Designing a minibinder for a Methylophaga Rrf2 regulator

How does a small helical protein grip a surface that mixes nonpolar side chains with flexible positive charges and exposed backbone? This site on an Rrf2 family transcriptional regulator from Methylophaga poses that problem to a 65-residue minibinder. All structures and outcomes here are computed predictions, and none comes from an assay.

Target sequence: MQLTTHSDYAMRLLIYLAIHPGDRPATVKDAAERYGISTNHLAKVAQKLVQEKIVLSQRGRGGGLKLAVQPVDINIGKLIRKTENLELLECFGDQCACPIDNVCILYSALRKAQKAFLDVLDGYTLEDVVKNKAKLLQSLNVA

Starting binder: GYSDRAEEAVRELGAEYGEYAEDALWILLQNVEDPEDRDEVEEMARDMFPEYPEMAERFIRALYA

The two are predicted to dock like this:
Amino acid sequence: MQLTTHSDYAMRLLIYLAIHPGDRPATVKDAAERYGISTNHLAKVAQKLVQEKIVLSQRGRGGGLKLAVQPVDINIGKLIRKTENLELLECFGDQCACPIDNVCILYSALRKAQKAFLDVLDGYTLEDVVKNKAKLLQSLNVA
Amino acid sequence: GYSDRAEEAVRELGAEYGEYAEDALWILLQNVEDPEDRDEVEEMARDMFPEYPEMAERFIRALYA
């Protein structure tokens, strides 16, 4: 099972913004370089996070990105629900045509697995994720 | 020059396409590695604005006029 590239890059960008020194604007290019990922793809992710008001765009040549809310207010489980379609089967949607859906043990098992996945992530905020900031900065400063 | 054309284009297209477009165009401009590489800028614009190809084309034409 793999999260989409969008969710992966969104979490990476949010981590970068949370640990970035406050004395200068953060850029997608710098984040992408430090992670070794596509600048174009990360820019698309940043654009989406700005639309969702999780990130603020500081316009102008000297501008960049910053978090629109505090890291403690960014719940990882809520973020994943926004960035992923968690319908593991067609029957998780409202268009289930499976004739055994009301007695399907597989459906019940997958619902439990989805809940367990989200229950774990609901216990984390971005602040929790970046509490080892010094180690994160060291790992990302390899230029 | 490039910087003046970029700011003017963002202002004009932002006024026409809205604040979302203005923010996205600034994200593009702040993250171009080589302004001299028109192909790179065009690719980035197409990737960021797949739903607005006319705006992307107008931006590129204004930028490299």

The binder's second helix supplies most of the starting interface, reaching from the target's Val28 and Lys29 to its loop around Arg59. The third helix lies against target Asn40, Ala43 and Gln47. Each candidate is built from the running best, and only improvements are carried forward.

Carrying glutamate in place of Tyr20, the complex is predicted to be more stable than the starting one, so the replacement stays. Tyrosine hydrogen-bonds to target Gln47 and rests against Gln51, whereas glutamate only grazes Gln51. Elsewhere, binder Tyr2 engages target Arg61, but the local contacts do not explain the gain.

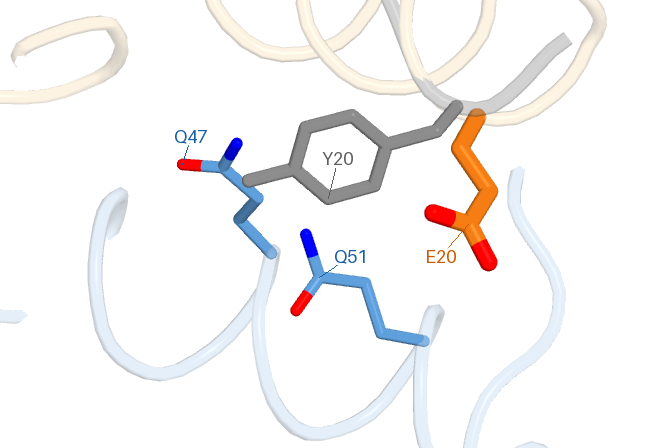
Glutamate (orange) in place of Tyr20 (gray), with target Gln47 and Gln51 (blue). These views use one predicted model apiece and draw its polar contacts as dashes; the text counts only contacts that most of the models share.

The sequence containing isoleucine in place of Gln30 is predicted to bind more loosely. Glutamine hydrogen-bonds to the backbone of target Gln58 and Gly60, while isoleucine can only lean on Thr27 and Gly63. The exposed backbone probably needs a polar partner.

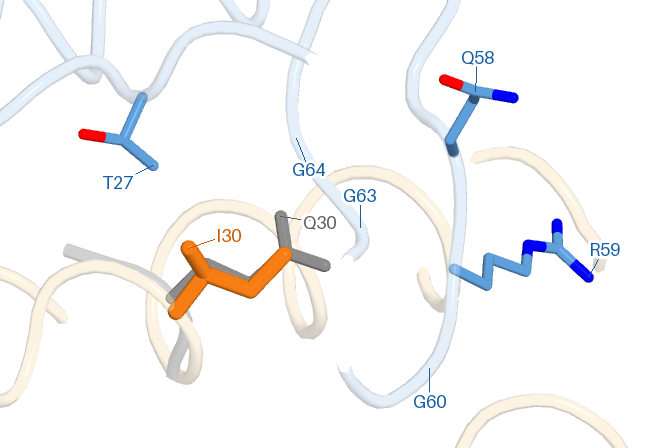
Isoleucine in place of Gln30, with target Thr27, Gln58, Gly60 and Gly63.

Glutamine in place of Glu20 gives a binder expected to be on par with the running best, so glutamate remains. The amide touches target Gln51 more fully, while binder Tyr2 releases target Arg61. The earlier gain may therefore owe more to removing tyrosine than to adding charge.

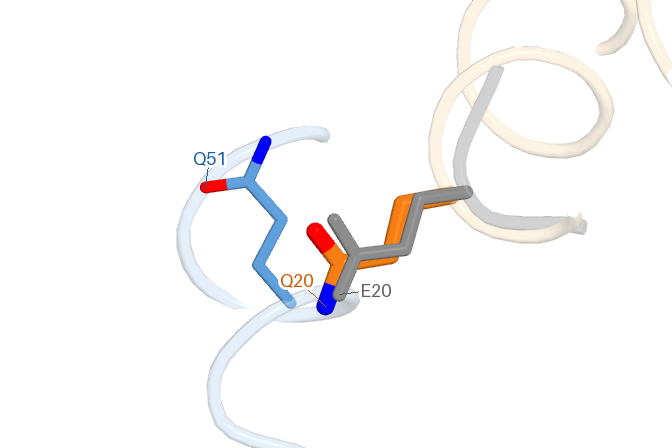
Glutamine in place of Glu20, with target Gln51.

With alanine in place of Met55, the modelled complex appears less stable than the running best. Neither residue makes lasting contact with the target from this fourth-helix position, so methionine may instead support the binder's own fold.

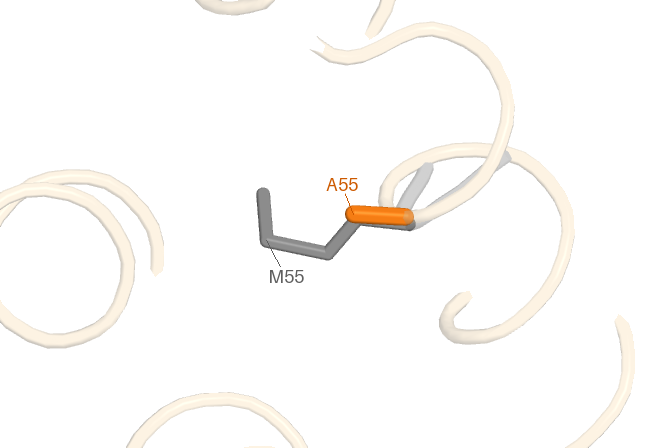
Alanine in place of Met55, with no target residue nearby.

The candidate containing glutamine in place of Asn31 is predicted to bind more tightly and becomes the running best. The longer amide still lies against target Val28 and Lys29, though it hydrogen-bonds only to the latter's backbone. Binder Asp37 gains a salt bridge to Lys29, and binder Ile27 shifts from target Ala43 and Gln47 to Ala46, suggesting that the benefit comes from a resettled interface.

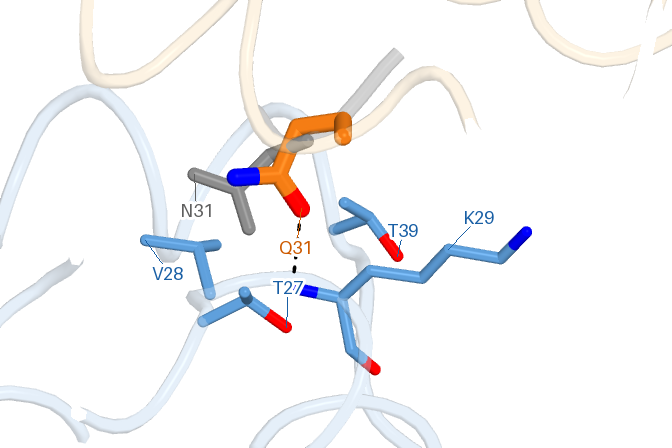
Glutamine in place of Asn31, with target Val28 and Lys29.

Valine in place of Ala21, threonine in place of Ala24, alanine in place of Glu42 and leucine in place of Tyr64 give a binder predicted to be better, and all four are kept. Only position 24 holds the target, where threonine retains alanine's contact with Gln47 and adds a hydrogen bond. Binder Asp23 also gains a backbone hydrogen bond to target Ser57, while binder Gln31 loses its bond to Lys29. The new hydroxyl plausibly helps, but its effect is not isolated.

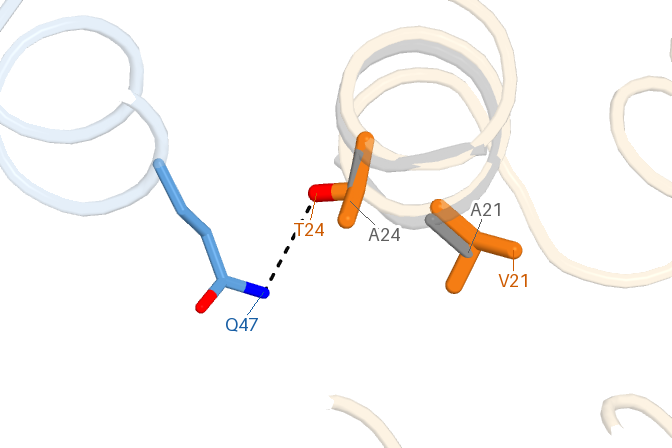
Threonine in place of Ala24 and valine in place of Ala21, with target Gln47.

Carrying tryptophan in place of Tyr2, the modelled complex appears as stable as the running best, so tyrosine stays. Either ring lies against target Arg61 from the binder's opening loop. Tyrosine's additional hydrogen bond to that arginine's backbone seems dispensable.

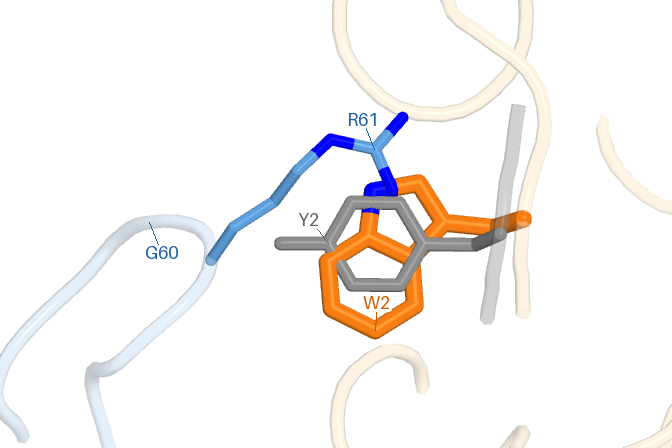
Tryptophan in place of Tyr2, with target Gly60 and Arg61.

The sequence containing glutamine in place of Glu22, arginine in place of Gln30, histidine in place of Gln31 and leucine in place of Glu40 is predicted to bind far more loosely. Arginine and histidine both add contacts, but position 22 loses its salt bridge to target Arg59, and position 40 no longer brushes Thr39. Removing two acids while adding an arginine probably suits this positive site poorly.

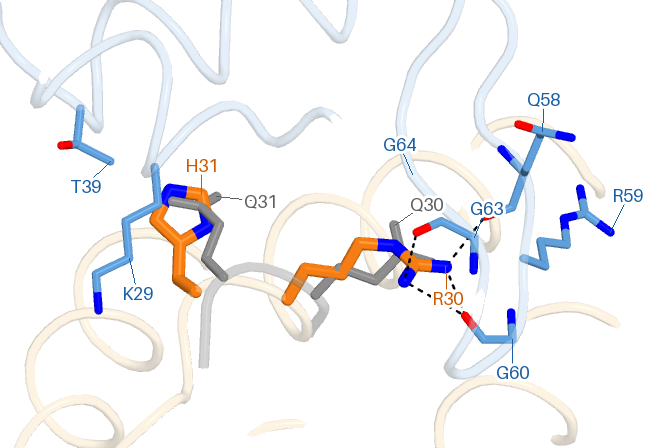
Arginine in place of Gln30 and histidine in place of Gln31, with target Lys29, Thr39, Gln58 and Gly60.

Glutamate in place of Tyr2, histidine in place of Glu22, threonine in place of Asp23 and methionine in place of Ile27 make a much poorer predicted binder. Both salt bridges to target Arg59 give way to hydrogen bonds, position 2 leaves Arg61, and methionine reaches Leu65 without touching Ala46. Lost charge pairing and a looser nonpolar fit may both contribute.

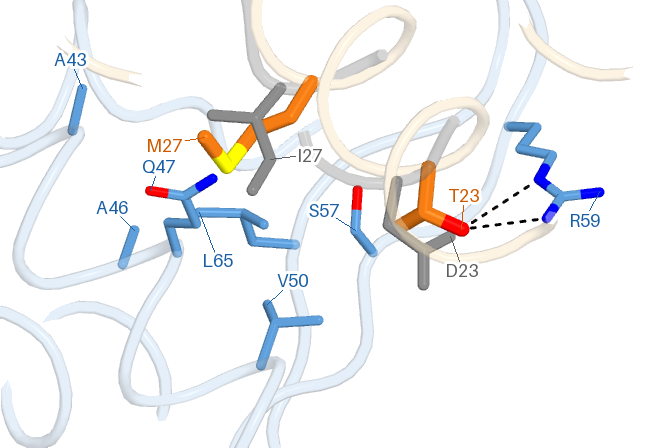
Methionine in place of Ile27 and threonine in place of Asp23, with target Ala46, Arg59 and Leu65.

With phenylalanine in place of Tyr2, asparagine in place of Glu7, glutamine in place of Glu20 and aspartate in place of Glu33, the complex is computed to be less stable. Phenylalanine only skims target Arg61, which loses its salt bridges to binder positions 4 and 7, though it finds other partners. Aspartate still pairs with target Lys29 but no longer lies along it. The rearrangement around Arg61 is a possible cause.

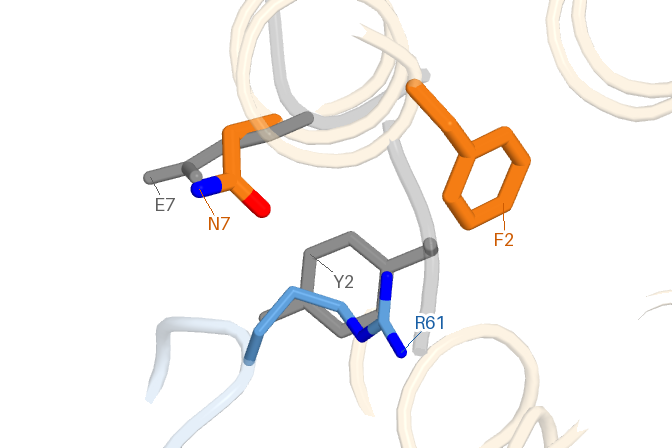
Phenylalanine in place of Tyr2 and asparagine in place of Glu7 near target Arg61, with the old binder overlaid on the new pose.

The candidate containing arginine in place of Tyr2, isoleucine in place of Gln31, asparagine in place of Asp47 and tyrosine in place of Met48 is expected to bind more loosely. Isoleucine adds contact with target Thr39, and tyrosine trades contact with Gln47 for hydrogen bonds to Asn40 and Lys44. However, position 2 abandons target Arg61, and position 47 loses its hydrogen bond to Asn40 and salt bridge to Lys44. The losses apparently outweigh the additions.

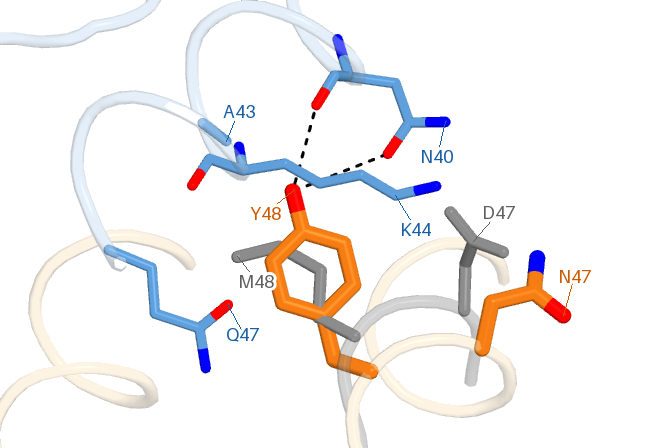
Tyrosine in place of Met48 and asparagine in place of Asp47, with target Asn40, Ala43, Lys44 and Gln47.

Tryptophan in place of Glu7, aspartate in place of Glu33, glutamine in place of Glu40 and asparagine in place of Asp47 yield a binder predicted to be poorer. The salt bridge to target Lys29 survives, but those from position 7 to Arg61 and position 47 to Lys44 disappear. Shedding three negative charges again suggests weaker electrostatic attraction.

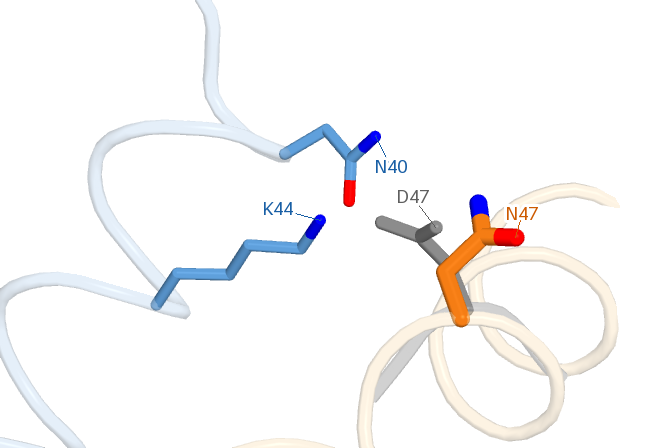
Asparagine in place of Asp47, with target Asn40 and Lys44.

Carrying tryptophan in place of Tyr2, tyrosine in place of Glu22, glutamate in place of Asp47 and tyrosine in place of Met48, the modelled complex appears far less stable. Tryptophan is tolerated alone, and glutamate preserves aspartate's contacts. Suspicion falls more on position 22, which loses its salt bridge to target Arg59, and on the bulky ring at 48, which leaves Gln47. Binder Ile27 also slips off target Ala46.

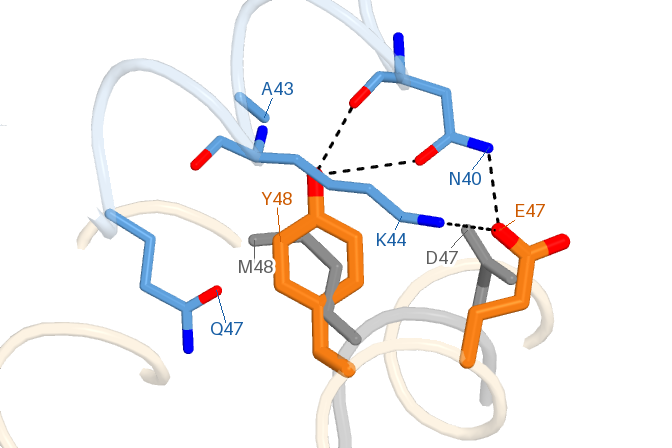
Tyrosine in place of Met48 and glutamate in place of Asp47, with target Asn40, Ala43, Lys44 and Gln47.

The sequence containing aspartate in place of Glu7 is predicted to bind about as tightly, and glutamate is retained. The shorter acid loses the salt bridge from the first helix to target Arg61, so this particular pairing seems to matter little, at least while the charge remains.

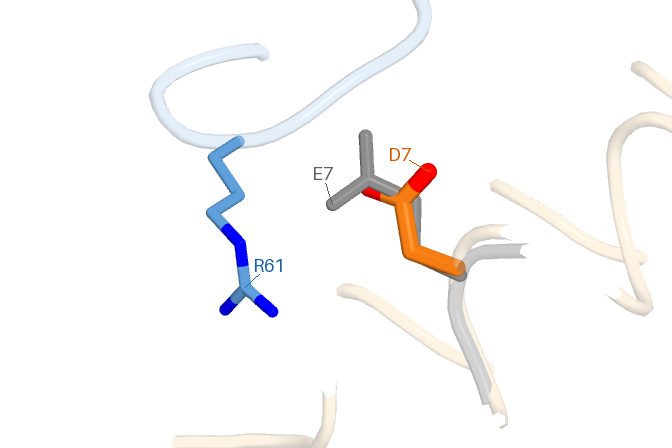
Aspartate in place of Glu7, with target Arg61.

Tryptophan in place of Glu22, leucine in place of Trp26, tyrosine in place of Gln31 and valine in place of Met48 give a binder expected to be far poorer. The original residues span the site, touching target Arg59, Gly60, Val28 and Ala43, among others. The candidate cannot be placed reliably on the target, so no new contacts can explain the drop.

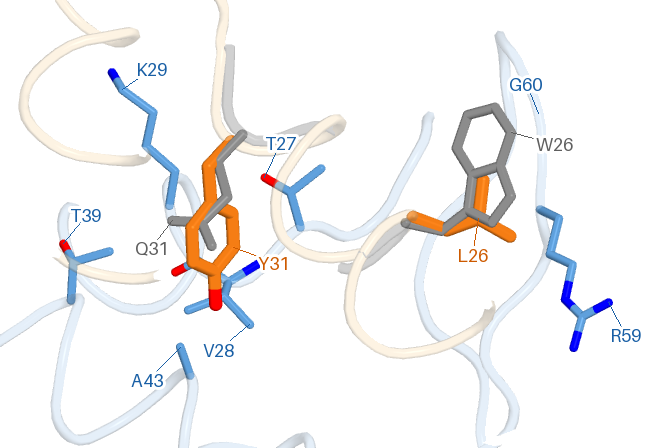
Tyrosine in place of Gln31 and leucine in place of Trp26, overlaid on the earlier pose, with target Val28, Lys29, Arg59 and Gly60.

With valine in place of Ile27, the complex is predicted to be less stable. Isoleucine fits against target Ala46 and Leu65, whereas valine, one carbon smaller, only brushes Val28, Ser57 and Leu65. It probably leaves this nonpolar patch underfilled.

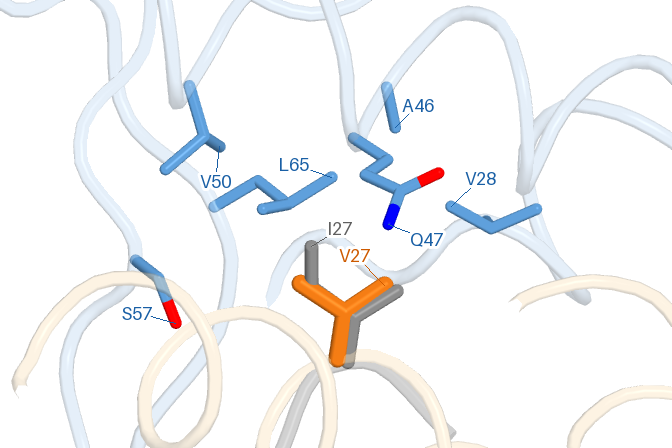
Valine in place of Ile27, with target Val28, Ala46, Ser57 and Leu65.

The candidate containing arginine in place of Leu64 shows about the same predicted binding, so leucine stays. Neither side chain holds the target from this fourth-helix position, which fits its tolerance of such different chemistry.

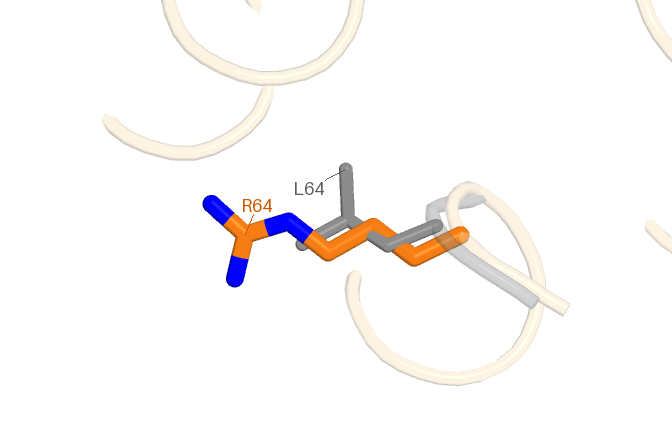
Arginine in place of Leu64, with no target residue nearby.

The best design overall carries Glu20, Val21, Thr24, Gln31, Ala42 and Leu64. It is predicted to bind far better than the starting binder, with a confidently modelled interface.

Final binder: GYSDRAEEAVRELGAEYGEEVEDTLWILLQQVEDPEDRDEVAEMARDMFPEYPEMAERFIRALLA

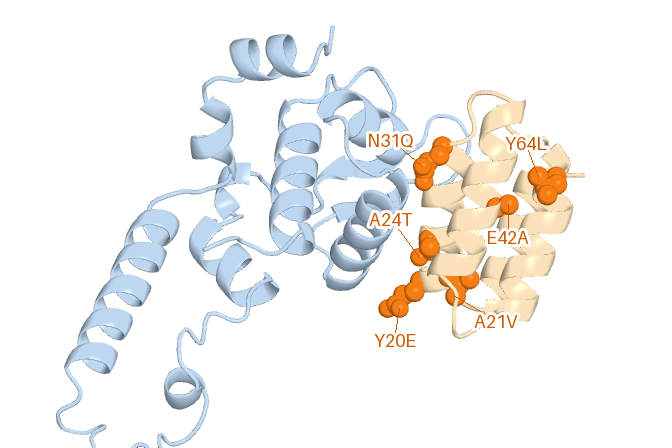
The final complex, with the target pale blue, the binder pale orange and the replaced side chains as orange spheres.

The predictions favor a binder that surrounds a snug nonpolar contact with acids and hydrogen-bonding groups. Single replacements support isoleucine at 27 for target Ala46 and Leu65, glutamine at 30 for the exposed backbone, glutamine at 31 beside Val28 and Lys29, and glutamate or glutamine over tyrosine at 20. Combined replacements suggest, less directly, acids at 22 and 23 for target Arg59, an acid at 47 for Lys44, threonine at 24 for Gln47, and an aromatic ring at 2 for Arg61. The favored design also keeps Trp26 against the target's loop, Met48 against its helix, and Glu33 and Asp37 paired with its Lys29. The predictions argue against stripping negative charge from the interface, shrinking Ile27, making position 30 nonpolar, or trimming Met55 merely because it does not touch the target.